# Mutating a nanobody against a plant ubiquitin-like domain

The target was a ubiquitin-like domain-containing protein from land plants (Embryophyta).

Target sequence: MAMYIRVKRDKATYFIQCDPTEKVLEIKQKLHVLIDKPVNDQRLFLMPNGEVLDDSKSLADQKVENDAVVALTLRKG

Starting nanobody, numbered sequentially along the chain: QVQLVESGGGLVQVGGSLRLSCVVSGSTFSDSVIGWYRQAPGKRREMVADIFSGGYPDYAGSVKGRFTISRDNAKKTSYLQMNNVKPEDTGVYYCRLLDRGVYWGQGTQVTVSS

In silico complex, binder last:
């Protein structure tokens, strides 16, 4: 099942095609390729409630739905 | 240590205005999401507004058009301008920072009186 999430950082929005069964780690790996920021620097939050997304769990397990907004923050450096 | 300190709460008359401030220390504040949440007695904490570092605000439907969130990145501060307040706006207002983790302030009381 194809879905998309909106990963937002600063003024940018990245539309990430994914599957509900993908782990959040896989999402971070796609972002690493897209924006050249290592997985360990990335923190993802399900908006608006700000729940931290667990790398080892799937999008579905964490109730991340199609067209969800996910905030991205990066390690300061 | 990341710390958030809210101020500006108090008693305000229905239809009046109040400005809340949240000062952040221990964070660069850049590349963050800061927001305001509120909790009325006996209710769950609810989102009021969030703003990304690029100045992209989002509001709960109940406050849209009446409240304005802003941030001053140089002062590491967020403001919540509350206009045309209603009795339903009464509660404890917390600021929340999404950085590497989730950080909360201790809250500031807002009481709307008729």
């Amino acid at each position: 099942m194809a879905m998309y999430i909106r990963v937002k950082r600063d003024k940018a929005t990245y539309f990430i095609q994914c599957d509900p069964t993908e782990k959040v780690l896989e999402i971070k790996q796609k972002l690493h390729v897209l924006i050249d920021k290592p997985v360990n620097d990335q923190r993802l939050f399900l908006m608006p409630n700000g729940e931290v997304l667990d790398d080892s769990k799937s999008l579905a397990d964490q109730k991340v739905e199609n067209d969800a907004v996910v905030a991205l923050t990066l390690r300061k450096g | 240590q990341v710390q958030l300190v809210e101020s500006g709460g108090g008693l305000v008359q229905v239809g009046g205005s109040l400005r809340l401030s949240c000062v952040v220390s221990g964070s660069t504040f850049s590349d963050s999401v800061i927001g305001w949440y509120r909790q009325a007695p006996g209710k769950r904490r609810e989102m009021v507004a969030d703003i990304f570092s690029g100045g992209y605000p989002d509001y709960a439907g109940s406050v849209k058009g009446r409240f304005t969130i802003s941030r001053d990145n140089a002062k590491k501060t967020s403001y919540l301008q509350m206009n045309n307040v209603k009795p339903e706006d009464t509660g404890v207002y917390y600021c929340r920072l999404l950085d590497r983790g989730v950080y909360w302030g201790q809250g500031t009381q807002v009481t709307v009186s008729s």

All structures and binding effects here are model predictions, and experiments might show something different.

## 1. D58M/V102P

D58M/V102P was predicted to be beneficial and became the template. In CDR2, D58 had made no steady contact, while methionine grazed the target's K8 and M47. In CDR3, V102 had packed against target F45, whereas proline lightly touched G50 and V52. Several hydrogen bonds disappeared elsewhere, so the contacts did not readily explain the gain, and neither mutation could be credited alone.

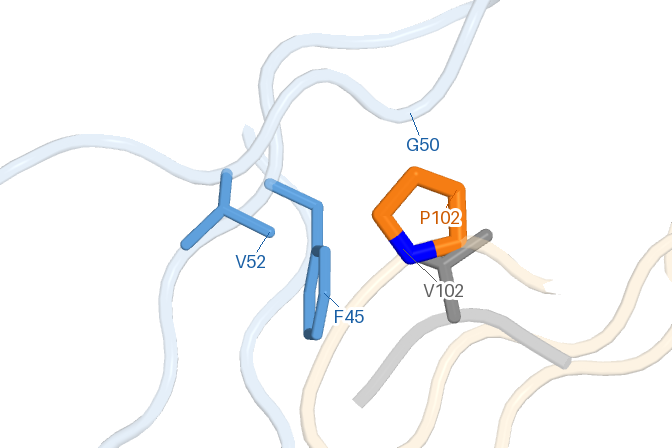
V102P near target F45, G50 and V52, with the old side chain gray, the new one orange and target residues blue. Throughout, dashed lines are the polar contacts of just the one model drawn; some don't hold up in repeat predictions, and the text doesn't count them.

## 2. D99S

D99S in CDR3 gave a predicted loss. The aspartate had only brushed the target's R43 and F45, yet the serine candidate could not be placed confidently. Such faint contacts offered little explanation.

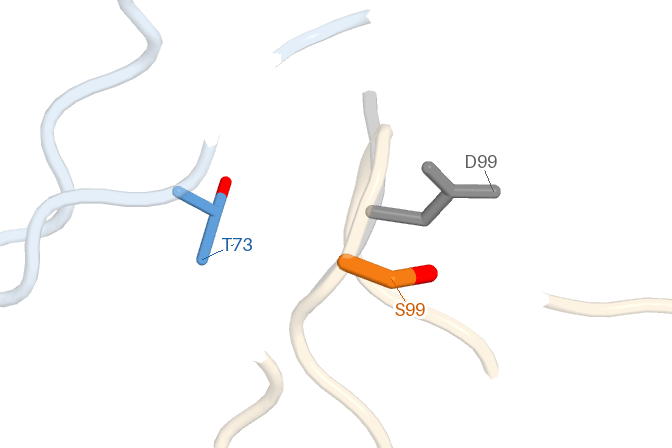
D99S beside target T73.

## 3. D31W/Y56N

D31W/Y56N was predicted to be deleterious. D31 in CDR1 had lightly touched the target's T73, L74 and K76, and Y56 in CDR2 had rested against D10 and K11. No reliable pose emerged, leaving the bulky tryptophan and the missing tyrosine ring both as possible causes.

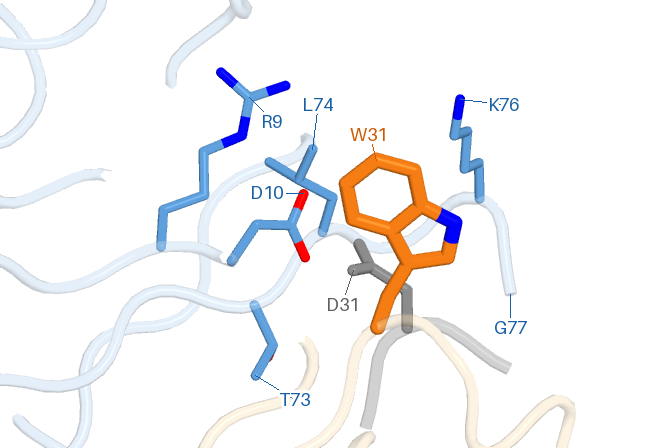
D31W among target R9, D10, T73, L74 and K76.

## 4. G54Y

For G54Y, the predicted loss was large. The backbone of this CDR2 glycine had hydrogen-bonded to target D10, and with tyrosine the binding mode became uncertain. Glycine fits tight spaces and unusual backbone angles, so a side chain may have crowded the target or strained the loop.

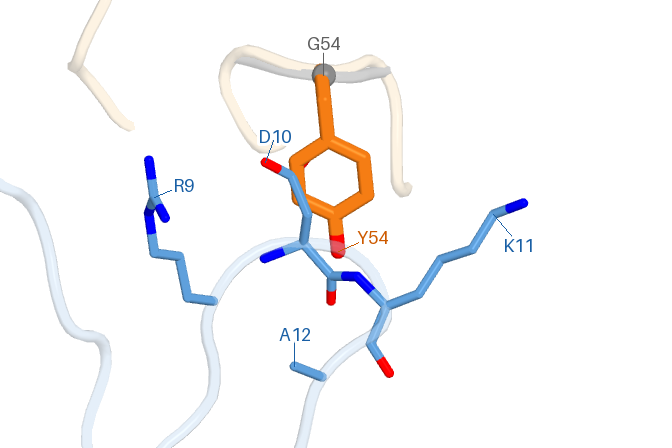
G54Y laid onto the earlier pose, near target R9, D10, K11 and A12.

## 5. D50Q/L98F

D50Q/L98F was predicted to be strongly deleterious and yielded no dependable pose. The binder's D50 in CDR2 had only grazed target M47, but L98 in CDR3 had packed against target F45, M47 and G50. A rigid ring might have fitted that nonpolar patch poorly, although the glutamine could also have been responsible.

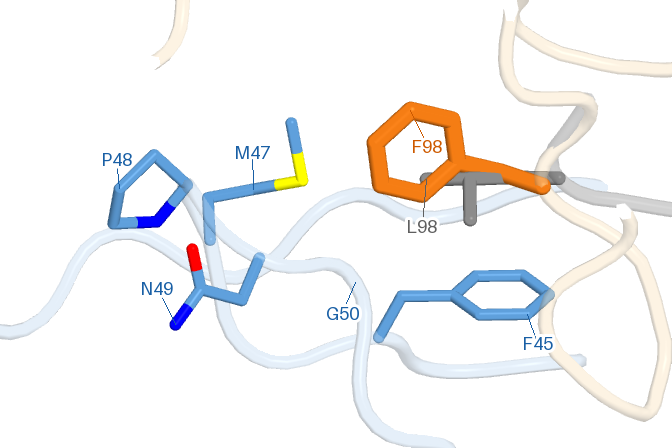
L98F laid onto the earlier pose, near target F45, M47 and G50.

## 6. R100D

R100D brought a predicted gain and was carried forward. The CDR3 arginine had sat close to the target's R43, pairing two positive charges. Aspartate removed that likely repulsion, and its backbone hydrogen-bonded to R43.

Elsewhere, binder D31 gained packing against target R9, binder D50 settled against target M47, and binder S53 regained a hydrogen bond to target D10. The binder's F52 and Y56 stopped packing against D10.

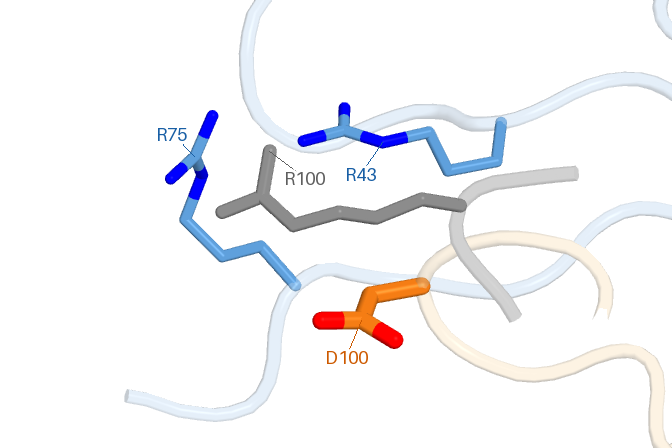
R100D beside target R43 and R75.

## 7. D31G/F52M

A large predicted loss followed D31G/F52M. In the new template, D31 packed against and formed a salt bridge with target R9, and also hydrogen-bonded to L74 and K76. Glycine only skimmed target D10 and T73. At binder position 52, methionine kept phenylalanine's contact with target K8 but exchanged A71 for V69. The missing salt bridge was a plausible cause, though its effect was not isolated.

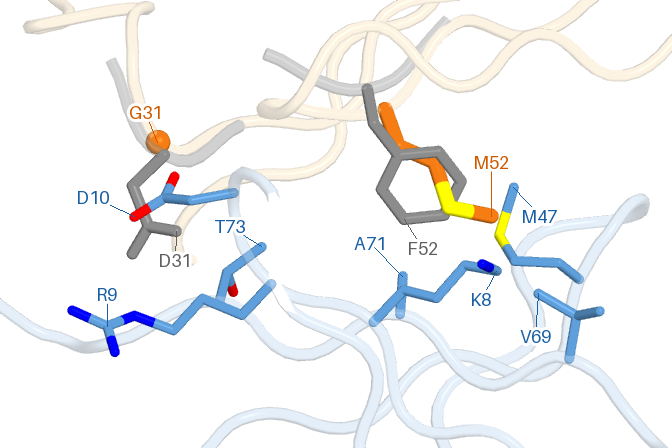
F52M and D31G with target K8, R9, D10, V69, A71 and T73.

## 8. Y56G

Y56G was predicted to be neutral, so the template stayed. Tyrosine had packed against the target's K8, which glycine hardly reached. Removing the whole ring at no clear cost suggested that this contact contributed little.

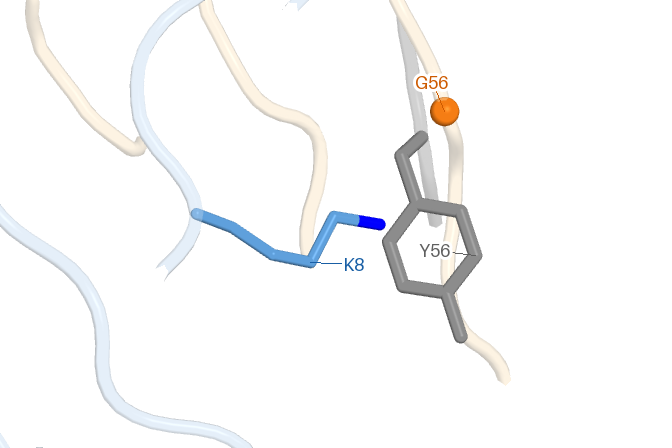
Y56G beside target K8.

## 9. T28K

T28K produced no clear predicted change and was not kept. The CDR1 threonine had only brushed target K76, and lysine found no steady partner, consistent with a position at the edge of the interface.

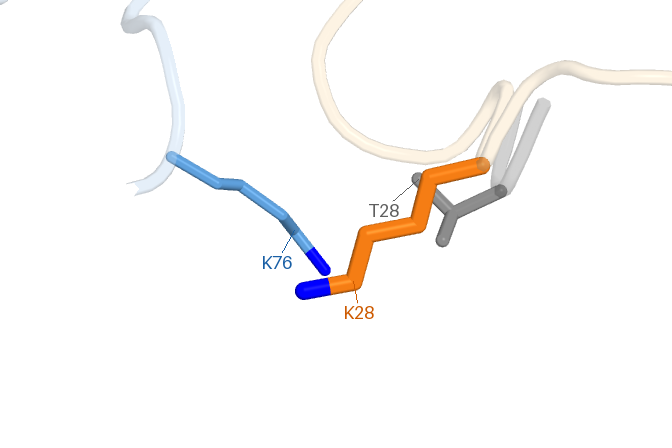
T28K near target K76.

## 10. L98Y

L98Y was predicted to be deleterious. Tyrosine retained leucine's packing against the target's F45 and M47 and added G50, while binder D31 lost its hydrogen bond to the backbone of target L74. The added contact did not pay off, perhaps because this patch suited a compact aliphatic side chain better than an aromatic ring.

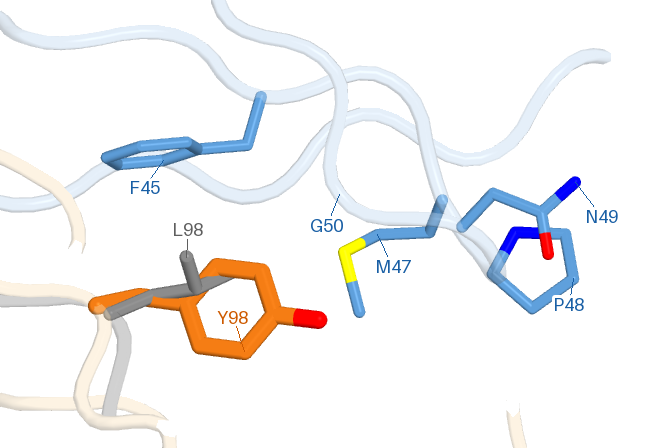
L98Y against target F45, M47 and G50.

## 11. G54K

G54K led to a predicted loss. Lysine preserved the backbone hydrogen bond to target D10 and also packed against that residue. However, neighboring contacts shifted: binder D31, Y56 and M58 lost their packing against target R9, K8 and V69, respectively. As with tyrosine, adding a side chain seemed to disturb the fit, even with a charge complementary to D10.

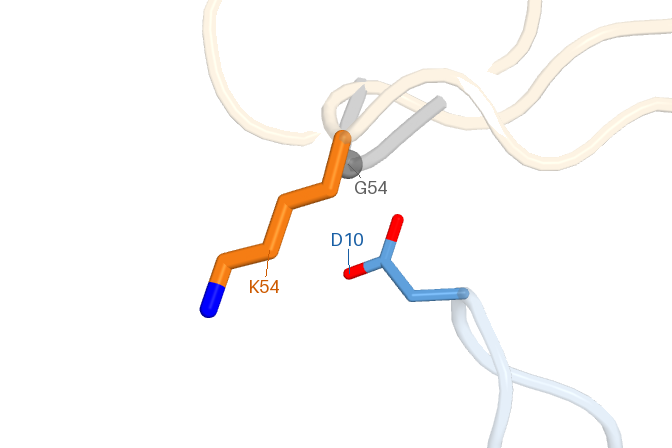
G54K beside target D10, with the old binder laid onto the new pose.

## 12. D99S

D99S, now on the template carrying R100D, was predicted to be neutral and was not adopted. Serine kept the backbone hydrogen bond to target T73 but gave up aspartate's salt bridge with K76, and binder D100 lost its bond to target R43. The salt bridge appeared dispensable here, and the contrast with candidate 2 showed how a mutation's predicted effect could depend on its template.

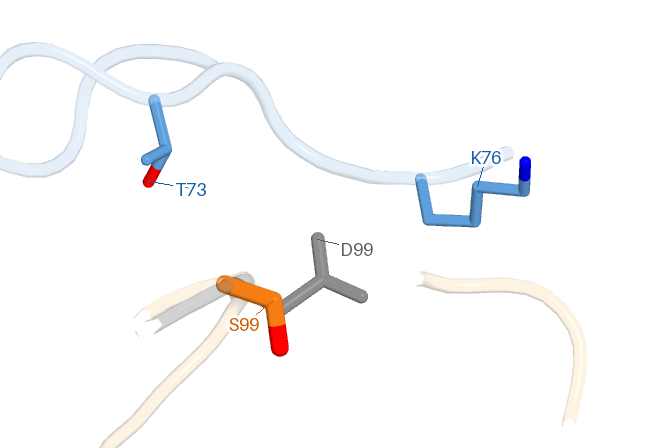
D99S with target T73 and K76.

## 13. F52T/R96N

The prediction for F52T/R96N was strongly deleterious. The binder's F52 had packed against target K8 and A71, and R96 in CDR3 had hydrogen-bonded to the backbone of target N49. Both replacements were shorter and may have failed to reach these partners, but without a trustworthy pose or separate tests, the cause remained open.

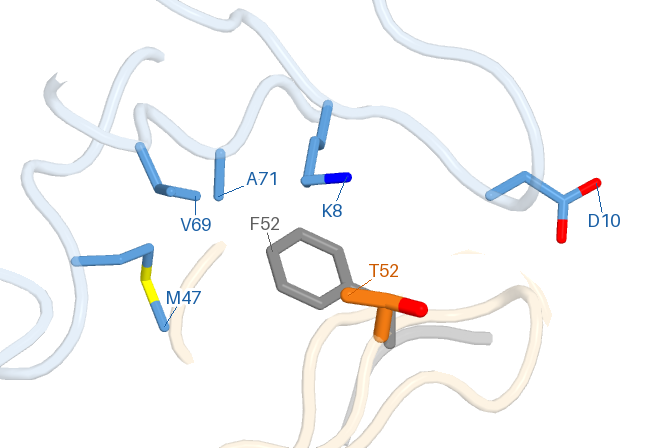
F52T laid onto the earlier pose, near target K8, V69 and A71.

## 14. R96K

R96K was predicted to be strongly beneficial and became the template. Arginine had hydrogen-bonded to the backbone of target N49, while lysine reached the backbones of both N49 and G50. Its compact ammonium group may have fitted among the carbonyl oxygens there better than arginine's broad, flat tip. Binder D99 and D100 also gained packing against target K76, although D31 lost its bond to target L74.

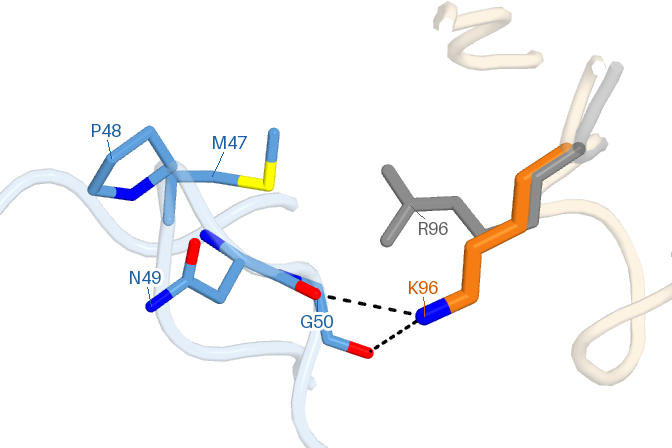
R96K beside target M47, P48, N49 and G50.

## 15. D99S

With K96 in place, D99S made no appreciable predicted difference, and the template was unchanged. The backbone hydrogen bond to target T73, which needs no particular side chain, again survived. The salt bridge and packing with target K76 disappeared, as did K76's contacts with binder S30 and D100, suggesting that these mattered little here.

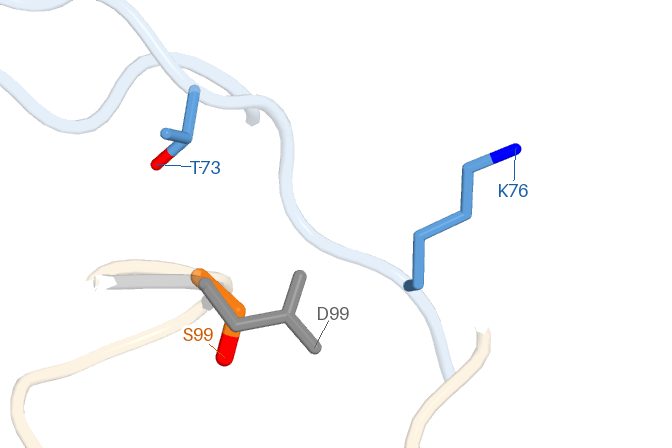
D99S near target T73 and K76.

## 16. S27Y

S27Y caused a large predicted loss. The CDR1 serine had no stable partner, whereas tyrosine hydrogen-bonded to the target's K76. Meanwhile, binder S30 lost its bond to K76, framework Y37 lost its packing against target N49, and binder K96 lost its bond to target G50. The bulky ring may have shifted the nanobody, trading established contacts for a peripheral one.

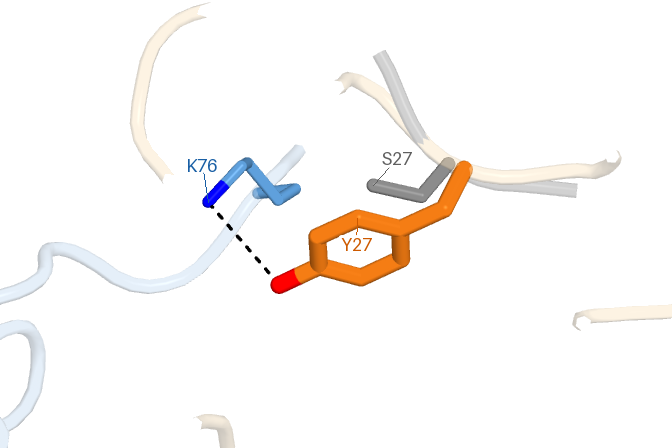
S27Y beside target K76.

## 17. D31E/Y56Q

D31E/Y56Q was predicted to be strongly deleterious. Glutamate kept the negative charge but lost aspartate's salt bridge and packing with target R9, only grazing R9 and T73. Glutamine lost tyrosine's contact with target K8, and hydrogen bonds from binder S30, Y37 and G54 also disappeared. Since Y56G had been tolerated, suspicion fell on the longer side chain at position 31, though neither mutation was tested alone.

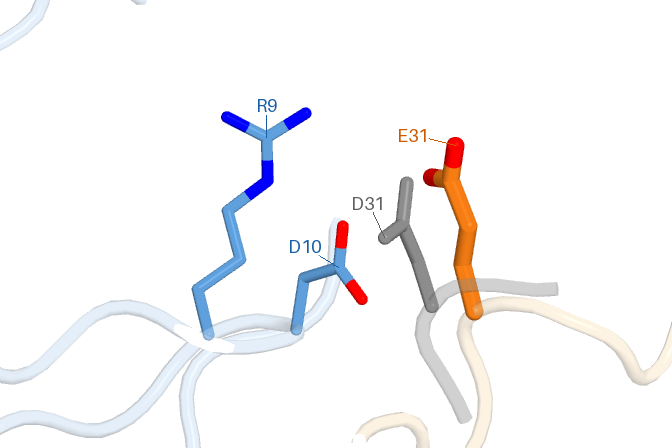
D31E with target R9 and D10.

## 18. G101A

G101A in CDR3 resulted in a large predicted loss. Glycine and alanine both barely reached target F45, so the direct contact explained little. Elsewhere, binder S30, M58 and K96 lost their respective interactions with target K76, P48 and G50. The loop may have needed a backbone shape that glycine adopts more easily.

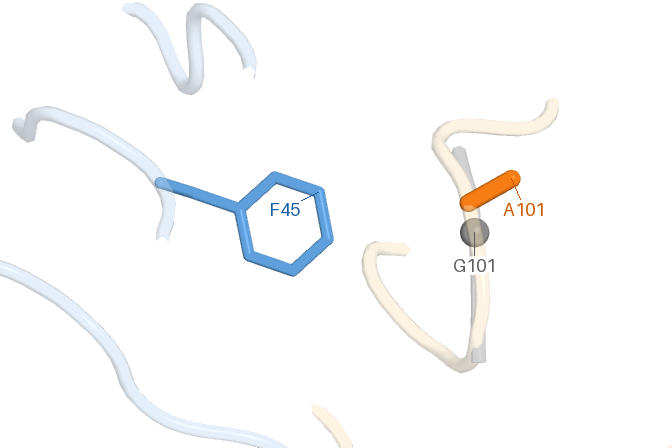
G101A beside target F45.

## The final design

Candidate 14, carrying D58M/R96K/R100D/V102P, was the best overall, with a large predicted gain over the start and a confidently modelled interface.

Final sequence: QVQLVESGGGLVQVGGSLRLSCVVSGSTFSDSVIGWYRQAPGKRREMVADIFSGGYPMYAGSVKGRFTISRDNAKKTSYLQMNNVKPEDTGVYYCKLLDDGPYWGQGTQVTVSS

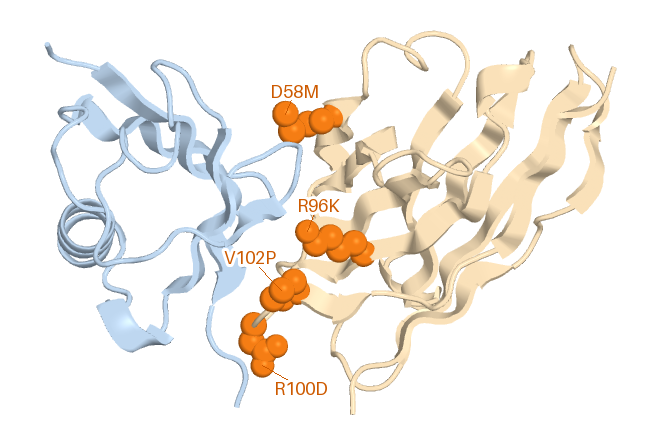
The final complex, with the target pale blue, the binder pale orange and the side chains that differ from the start as orange spheres.

## What the target wants from a binder

The predictions favored lysine at binder position 96, donating hydrogen bonds to the backbone of target N49 and G50, with binder Y37 bonding to P48 and N49 nearby. They preferred leucine to tyrosine at position 98, over target F45, M47 and G50, and aspartate to arginine at position 100, near target R43.

Binder M58 ended up against target M47, P48 and V69, and binder P102 against target V52, though their predicted benefit was shown only as a pair. The results were also consistent with keeping a short acidic residue at 31, facing target R9, and phenylalanine at 52, against target K8 and A71, but both were changed only alongside other mutations.

Binder positions 28 and 56 tolerated the single changes tried, as did 99 once D100 was present. The predictions argued against bulk at 27, a positive charge beside target R43, and replacing either of the binder's glycines at 54 and 101.